Engineer: The target is a bacterial DUF5655 domain-containing protein: MSDSNATQTRLEIISDRTKDAHARIQQDFQSINPVVGLNRRMRNVGFPVDTITIDCLQTRRRIIILLNDETPETVQYQFAFKDKDPSSEFKTIQFNELTEQMLYDWIVSYFSSDKN

The starting antibody Fv, numbered sequentially along each chain, is: VH: EVQLQESGPSLVKPSQTLSLTCSVTGDKVINELWSWIRKFPGNKLEYMGYILLYGLIYYHPSLKSRISITRDTSKNQYYLQLNSVTTEDTATYYCASLELGVWGAGTTVTVSS VL: DIVLTQSPATLSVTPGDSVSLSCRASQSISTKLHWYQQKSHESPRLLIKYASTRESGIPSRFSGSGSGTDFTLSINSVETEDFGMYFCQQSYTSQTTFGGGTKLEIK

This is the structural model for those sequences.
Amino acid sequence: MSDSNATQTRLEIISDRTKDAHARIQQDFQSINPVVGLNRRMRNVGFPVDTITIDCLQTRRRIIILLNDETPETVQYQFAFKDKDPSSEFKTIQFNELTEQMLYDWIVSYFSSDKN
Amino acid sequence: EVQLQESGPSLVKPSQTLSLTCSVTGDKVINELWSWIRKFPGNKLEYMGYILLYGLIYYHPSLKSRISITRDTSKNQYYLQLNSVTTEDTATYYCASLELGVWGAGTTVTVSS
Amino acid sequence: DIVLTQSPATLSVTPGDSVSLSCRASQSISTKLHWYQQKSHESPRLLIKYASTRESGIPSRFSGSGSGTDFTLSINSVETEDFGMYFCQQSYTSQTTFGGGTKLEIK
Repeated sequence: MSDSNATQTRLEIISDRTKDAHARIQQDFQSINPVVGLNRRMRNVGFPVDTITIDCLQTRRRIIILLNDETPETVQYQFAFKDKDPSSEFKTIQFNELTEQMLYDWIVSYFSSDKN
Repeated sequence: EVQLQESGPSLVKPSQTLSLTCSVTGDKVINELWSWIRKFPGNKLEYMGYILLYGLIYYHPSLKSRISITRDTSKNQYYLQLNSVTTEDTATYYCASLELGVWGAGTTVTVSS
Repeated sequence: DIVLTQSPATLSVTPGDSVSLSCRASQSISTKLHWYQQKSHESPRLLIKYASTRESGIPSRFSGSGSGTDFTLSINSVETEDFGMYFCQQSYTSQTTFGGGTKLEIK
């Protein structure tokens, strides 16, 4: 139960929301330029999980988003750092709660820290 | 070309902790998905756990209460700890990247009776 | 858990013979089945990935086929270096499993 059309659609939806949030960030802030990455490699070892990362190169902060086929109604996430392994504790929200606006707010609040 | 080498004790007493090291050359430990796998007497193979993207960890459910897998990026190594061993843990232990299909030669660990 | 059943357990052949080794999965695993060779005291060696894709450096006498539940590793004209253990591994689920192995031995 690793790859499915439903998972591909969820990945496309979240990617589109992230792209739209990124575009608004570019318009609203000169100093915030997040880098978005997508990685499907866990599937190569049988884990039905896609990851999206949103990185701030300046502060080294990272937002990790996990899309797990086994829990398609939810999304797991963590506010982390690029240079550190994440904690074992991921928060869970409903898939439809992770809107473009929520992603925008996450990027603004987490990447606008006055600390590097 | 990626190469893996296991190291650690060949004999461990019951109730003690088994600790093994996997040394990685030819790639950085942070770049790949790694696993520990063991082969029991009788040639049965069992995965023990994975270290995945970004350091995410997944353990075999039967081992979850007593296993730990960690890594050290500065030494380019990753590790296995298995607590409270019994004679049923006697096996050959392999580090591997199942994504790449690359394994170490294995190290045989006997838990003394 | 997905059970991989390999047959036969032992296959005795003369160099030059052509052979087929079977791996059968307890449920469909698509093409997410991989074949390894392991000789005594050596690392497992990946031969075939994703049922039919030969790994770089593997001689062309090795080939794989199948999908779903039934998979075959074929060795055309066995050479003396080919004797040893062969096992299959599935990557369809996170709880990866391995077949029990087929020993290829000289007759």

Analyst: Every structure and binding outcome here comes from a model, and none is a measurement.

Engineer: The first step puts histidine in place of light-chain Tyr92, in CDR-L3. What happens?

Analyst: Predicted binding is essentially unchanged, so the starting design remains the incumbent. Either ring only grazes target Gly46.

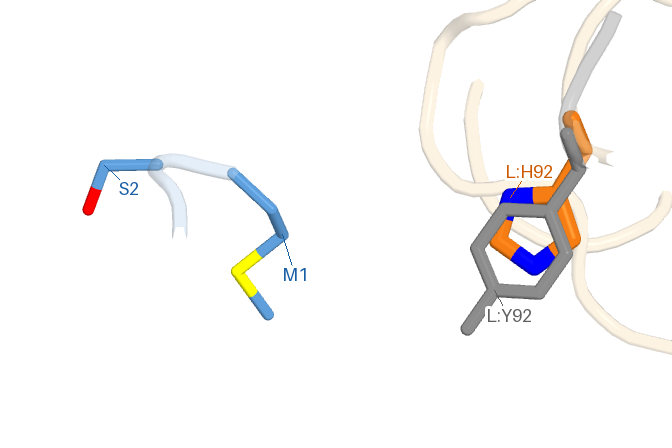
Histidine replacing light-chain Tyr92 near target Met1 and Ser2, with the old side chain gray, the new one orange and the target blue. Dashes in these pictures mark polar contacts in a single prediction; the text follows the consensus of the predictions, so the two can differ.

Engineer: What about aspartate in place of heavy-chain Leu53 and proline in place of Gly55, both in CDR-H2, with alanine in place of light-chain Ser94, in CDR-L3?

Analyst: This is expected to be a much weaker binder, and is dropped. Leu53 lies against target Asn39, Arg41 and Met42, Gly55 skirts target Asp85, and Ser94 meets target Gly46 and Phe47. The variant cannot be placed reliably, so the cause is uncertain.

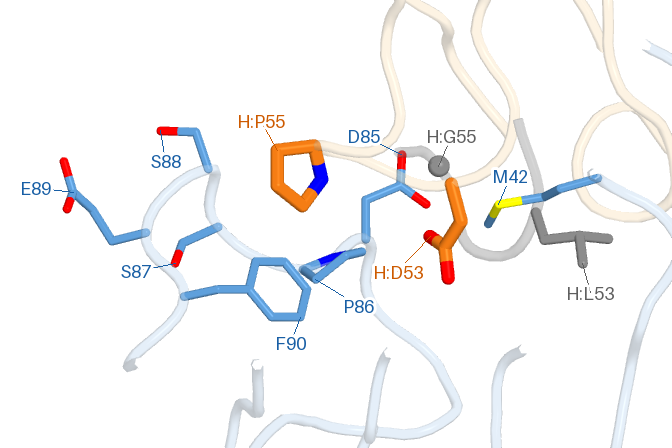
Heavy-chain Asp53 and Pro55, overlaid on the earlier pose, near target Met42 and Asp85 through Phe90.

Engineer: And arginine in place of heavy-chain Leu98, in CDR-H3?

Analyst: It is predicted to diminish binding, so Leu98 stays. The leucine brushes target Val45, while arginine finds no lasting partner. Heavy-chain Asn31 also loses its backbone hydrogen bond to target Arg41, which may contribute.

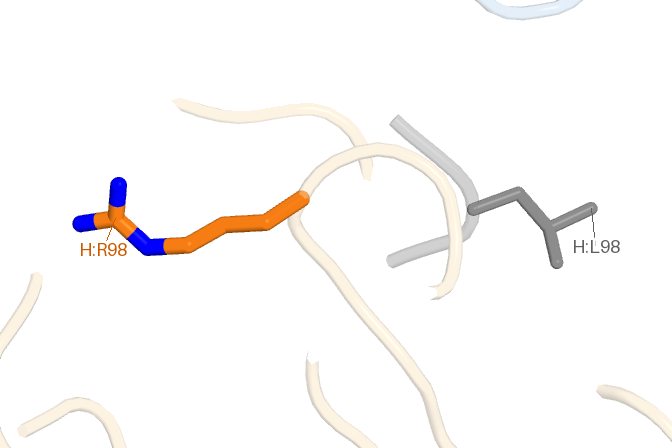
Arginine replacing heavy-chain Leu98, with the old binder overlaid on the new pose.

Engineer: Next come aspartate in place of heavy-chain Glu32 and histidine in place of Leu33, in CDR-H1, with arginine in place of light-chain Ser94.

Analyst: The combination is predicted to boost binding and becomes the incumbent. Asp32 keeps the salt bridge to target Arg41. Where Leu33 meets only target Val45, histidine also rests against Arg41 and Met42 and hydrogen-bonds to the Arg41 backbone. Arg94 retains serine's contacts and adds a salt bridge to target Glu70. Either gain could help, but this step cannot separate them.

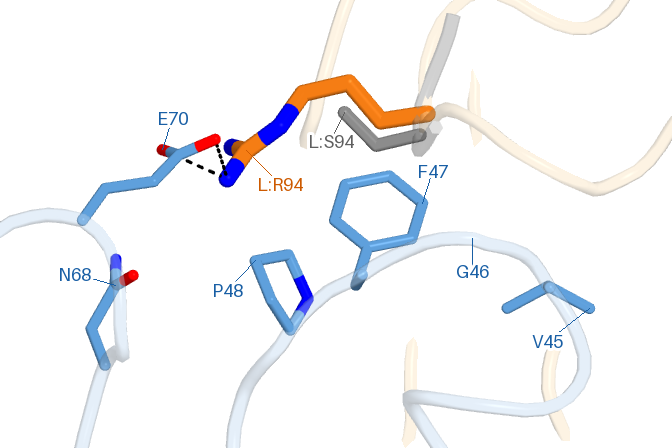
Arginine replacing light-chain Ser94 beside target Gly46, Phe47 and Glu70.

Engineer: How does aspartate in place of heavy-chain Ile30, in CDR-H1, fare?

Analyst: It is predicted to bind better and is carried forward. Isoleucine only skims target Lys84 and Asp85, and aspartate makes no consistent contact. Heavy-chain Tyr54 trades target Ile64 for Arg62, but the contacts leave the gain unexplained.

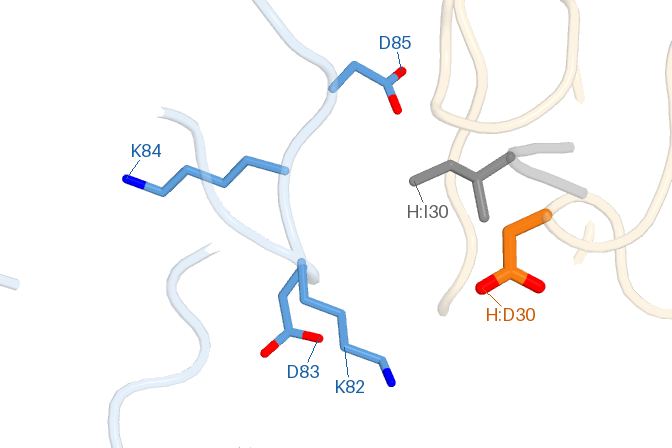
Aspartate replacing heavy-chain Ile30 near target Lys82 through Asp85.

Engineer: Now take glutamate in place of heavy-chain His33, methionine in place of Tyr58 in CDR-H2, and leucine in place of light-chain Thr93 in CDR-L3.

Analyst: Together they are predicted to diminish binding sharply, and the incumbent stands. Glu33 keeps target Val45 but loses Met42 and Arg41, including the hydrogen bond. Met58 still meets target Phe47, and position 93 stays peripheral. Losing histidine's fit is a plausible cause, though not an isolated one.

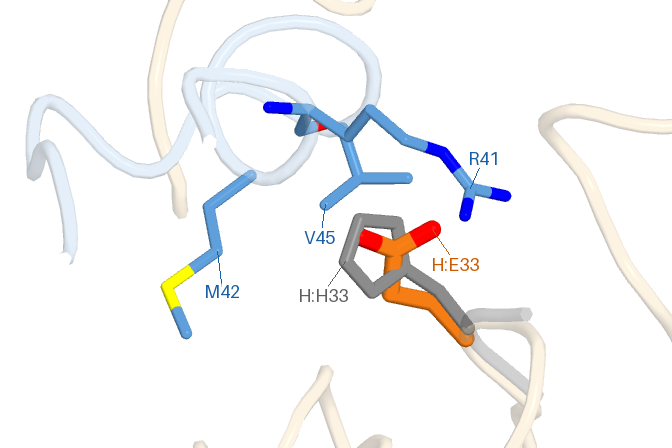
Glutamate replacing heavy-chain His33 beside target Arg41, Met42 and Val45.

Engineer: What of phenylalanine in place of heavy-chain Leu52 and methionine in place of Tyr54, in CDR-H2, plus glutamine in place of Glu99, in CDR-H3?

Analyst: The variant is predicted to bind far worse and is set aside. Leu52 touches target Phe47, Tyr54 covers target strand residues Asn39, Thr51, Thr53 and Arg62, and Glu99 bonds with target Arg41 and Asn44. Glutamine cannot form that Arg41 salt bridge, but without a dependable pose, blame cannot be assigned.

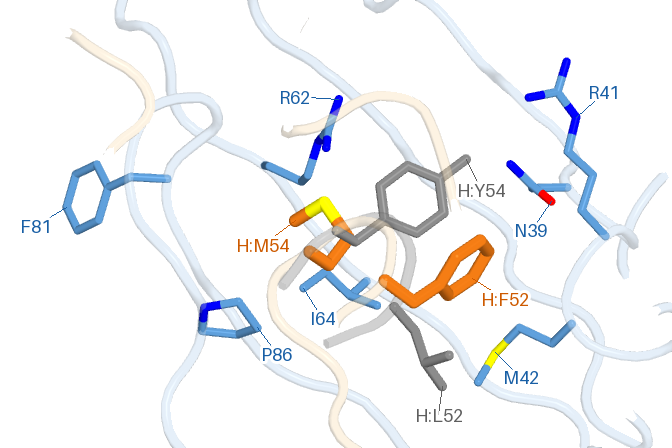
Heavy-chain Met54 and Phe52 near target Asn39, Arg41, Met42, Arg62 and Ile64.

Engineer: Within heavy-chain CDR-H2, what about alanine in place of Tyr50, histidine in place of Gly55 and isoleucine in place of Leu56?

Analyst: This is expected to be a stronger binder, and it takes over as the incumbent. Ala50 gives up tyrosine's contact with target Phe47, while Ile56 keeps target Met42 and Phe90. Unlike glycine, His55 lies along the target's Pro86, Ser87 and Ser88 loop and hydrogen-bonds to the Pro86 backbone. That could help, although the credit belongs to the set.

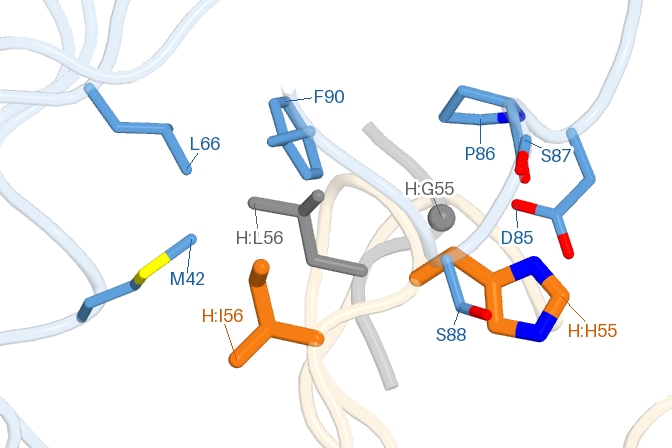
Heavy-chain Ile56 and His55 beside target Met42, Pro86, Ser87, Ser88 and Phe90.

Engineer: Consider isoleucine in place of heavy-chain Leu52, with asparagine in place of light-chain Ser91 and tyrosine in place of Thr93, both in CDR-L3.

Analyst: These mutations are predicted to diminish binding and are not kept. Ile52 retains target Met42 and Phe47, Asn91 gains target Val45 and a hydrogen bond to the Asn44 backbone, and Tyr93 bonds to target Glu70. Those added contacts do not explain the decline.

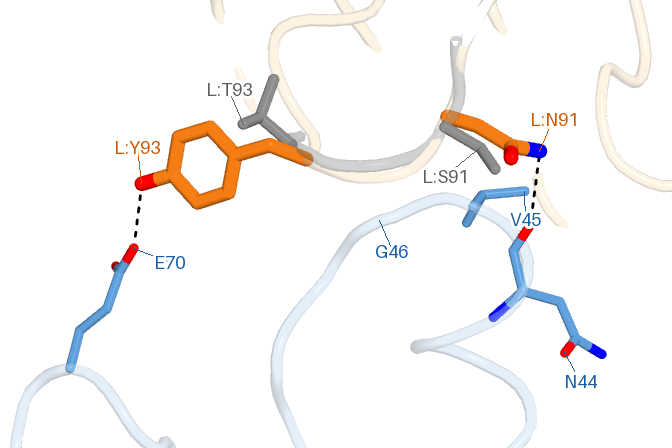
Light-chain Asn91 and Tyr93 near target Asn44, Val45, Gly46 and Glu70.

Engineer: And phenylalanine in place of heavy-chain Tyr58, isoleucine in place of Leu98 and histidine in place of light-chain Tyr92?

Analyst: Binding is predicted to hold level, leaving the incumbent in place. Phe58 still meets target Phe47, suggesting the hydroxyl is dispensable. Ile98 and His92 remain marginal, near target Val45 and Gly46 respectively.

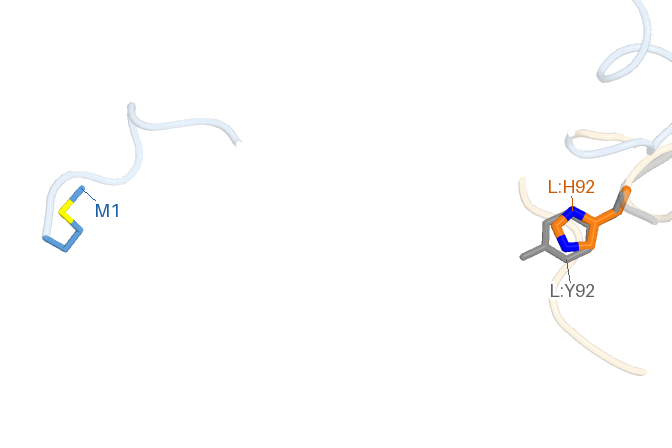
Histidine replacing light-chain Tyr92 near target Met1.

Engineer: What does asparagine in place of heavy-chain Leu52 do alone?

Analyst: It is predicted to bind much worse, so leucine stays. Leucine nestles against target Met42 and Phe47, whereas asparagine hardly reaches Met42. Heavy-chain His33 and Leu53 also lose interactions with target Arg41. A polar amide probably suits this greasy patch poorly and unsettles its neighbours.

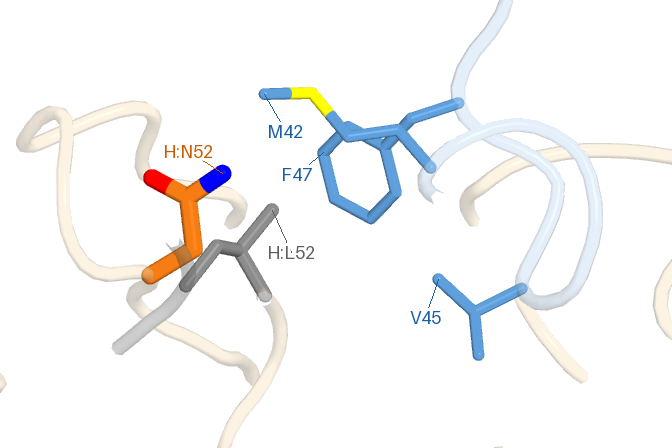
Asparagine replacing heavy-chain Leu52 beside target Met42, Val45 and Phe47.

Engineer: How about glutamate in place of heavy-chain Asn31, in CDR-H1?

Analyst: No real change in binding is predicted, and Asn31 remains. The hydrogen bond to target Arg41 uses the binder's backbone, which either residue supplies.

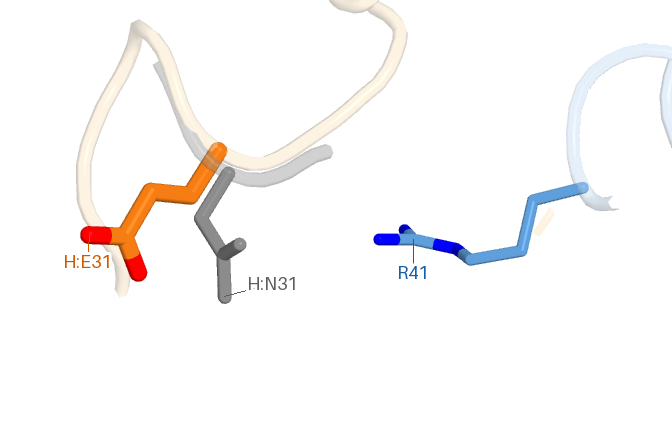
Glutamate replacing heavy-chain Asn31 near target Arg41.

Engineer: And histidine in place of light-chain Ser91?

Analyst: It is expected to bind about equally well, so the incumbent holds. The backbone bond to target Gly46 persists, and a new hydrogen bond to the target's Asn44 backbone brings no evident benefit, perhaps because it merely replaces one to water.

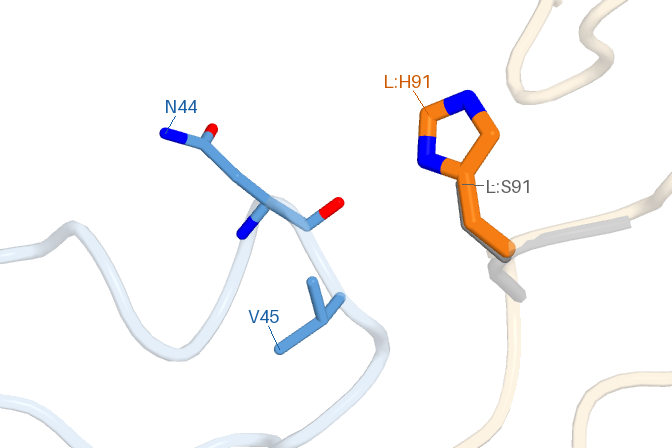
Histidine replacing light-chain Ser91 beside target Asn44 and Val45.

Engineer: Next is phenylalanine in place of heavy-chain Ile56.

Analyst: A far weaker binder is expected, and isoleucine is retained. The ring keeps target Met42 and reaches Phe47, Val49 and Leu66, but leaves Phe90. Light-chain Ser91 also loses its bond to target Gly46. The site seems to suit leucine or isoleucine better than a bulky ring.

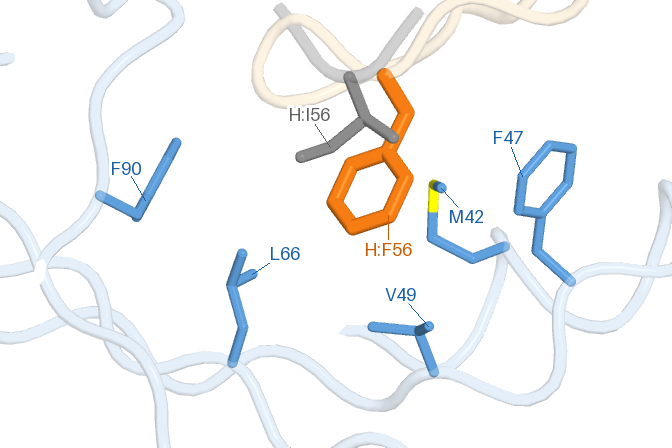
Phenylalanine replacing heavy-chain Ile56 among target Met42, Phe47, Val49, Leu66 and Phe90.

Engineer: What follows from phenylalanine in place of heavy-chain Leu52, glycine in place of Tyr54 and arginine in place of light-chain Ser91?

Analyst: The set is predicted to diminish binding greatly and is discarded. The binder shifts, and Phe52 leaves target Phe47 for Arg41 and Val45. Gly54 abandons target Thr51, Thr53 and Ile64, while Arg91 loses the backbone bond to target Gly46. Any of these could contribute.

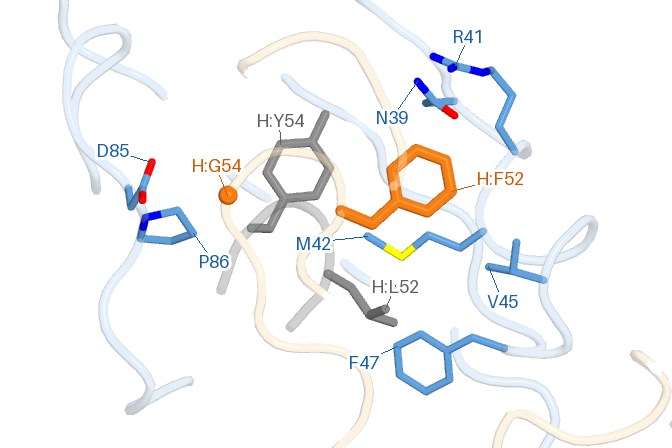
Heavy-chain Gly54 and Phe52 near target Arg41, Met42, Val45, Phe47 and Pro86.

Engineer: Take phenylalanine in place of heavy-chain Tyr58, with lysine in place of light-chain Tyr50, in CDR-L2, and asparagine in place of Tyr92.

Analyst: Predicted binding stays about the same, and so does the incumbent. Phe58 preserves the contact with target Phe47, and Asn92 stays at the rim. Lys50 forfeits tyrosine's hydrogen bond to target Asn44, apparently at little cost.

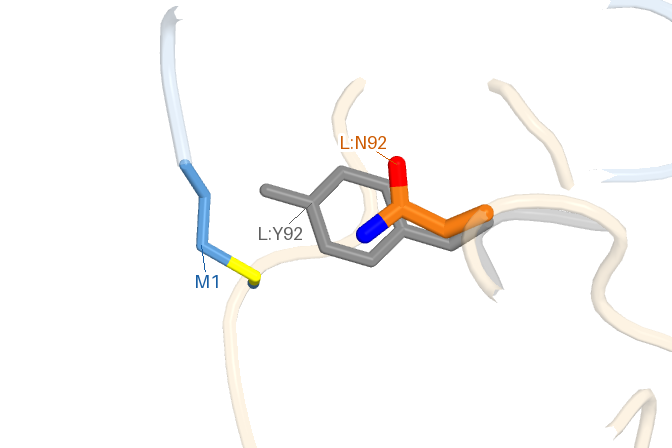
Asparagine replacing light-chain Tyr92 near target Met1.

Engineer: What about aspartate in place of heavy-chain Tyr54, with leucine in place of light-chain Lys32, in CDR-L1, and serine in place of Tyr92?

Analyst: This is predicted to bind far worse and is not adopted. Asp54 hydrogen-bonds to target Thr51 and touches Met42, but loses Thr53 and Ile64. Both light-chain positions have only glancing contacts to lose, so the missing Tyr54 ring is the likeliest cause.

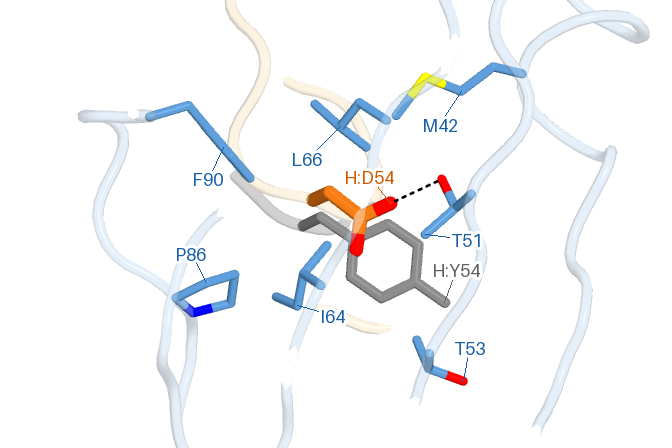
Aspartate replacing heavy-chain Tyr54 near target Met42, Thr51, Thr53 and Ile64.

Engineer: And glutamate in place of heavy-chain Asp32, glycine in place of His55 and glycine in place of light-chain Arg94?

Analyst: Binding is predicted to be roughly unchanged, so the incumbent remains. Glu32 still pairs with target Arg41, and Gly55 releases most of the target's Pro86 loop. Gly94 loses target Phe47 and Glu70 but keeps the backbone bond to Gly46. The His55 and Arg94 side chains therefore look dispensable, though heavy-chain Tyr54's renewed contacts with target Asn39 and Arg62 may compensate.

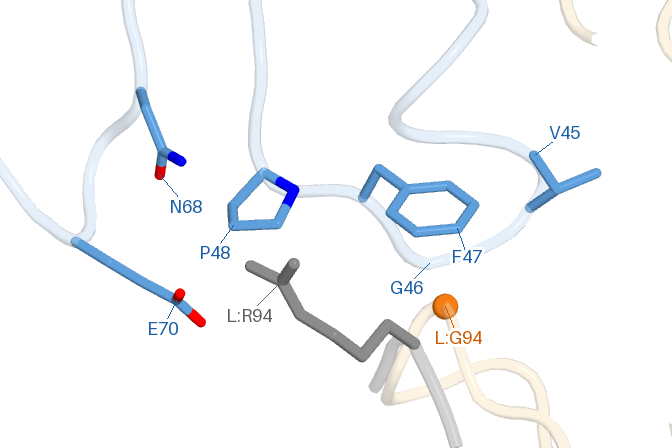
Glycine replacing light-chain Arg94 beside target Gly46, Phe47 and Glu70.

Engineer: Which design comes out best?

Analyst: The one with heavy-chain Asp30, Asp32, His33, Ala50, His55 and Ile56, plus light-chain Arg94. It has a confidently modelled interface and is predicted to bind far better than the start: VH: EVQLQESGPSLVKPSQTLSLTCSVTGDKVDNDHWSWIRKFPGNKLEYMGAILLYHIIYYHPSLKSRISITRDTSKNQYYLQLNSVTTEDTATYYCASLELGVWGAGTTVTVSS VL: DIVLTQSPATLSVTPGDSVSLSCRASQSISTKLHWYQQKSHESPRLLIKYASTRESGIPSRFSGSGSGTDFTLSINSVETEDFGMYFCQQSYTRQTTFGGGTKLEIK

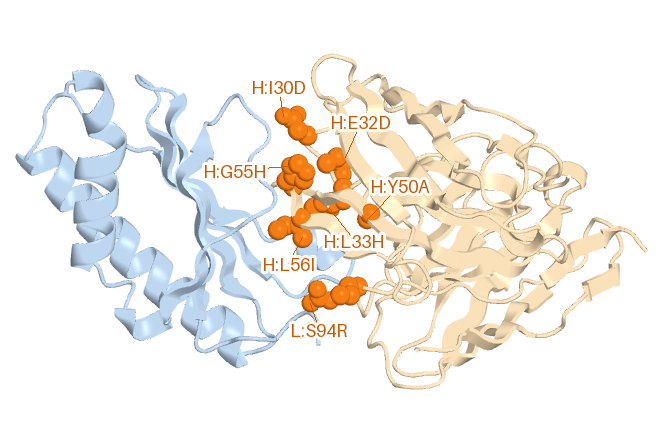
The final complex, with the target pale blue, the binder pale orange and side chains that differ from the start as orange spheres.

Engineer: What does this target want from a binder?

Analyst: The predictions favor a grip on the target's Arg41 to Val45 helix and the neighbouring Phe47. On the heavy chain, that means acidic side chains at 32 and 99 facing Arg41, and probably histidine at 33. They favor leucine at heavy-chain 52 and a branched aliphatic residue at 56 around target Met42, tyrosine at 54 across the target's strands, and an aromatic ring at 58 against Phe47. Aspartate is preferred to isoleucine at heavy-chain 30, for unclear reasons. Light-chain 91 and 94 supply backbone bonds to target Gly46 and, like 92, allow some variety.

The clearest things to avoid are heavy-chain asparagine at 52, phenylalanine at 56 and arginine at 98. Replacing heavy-chain Tyr54 also looks risky, although it is only replaced alongside other mutations. Extra hydrogen bonds at the rim do not reliably improve predicted binding, and preserving the central fit appears to matter more.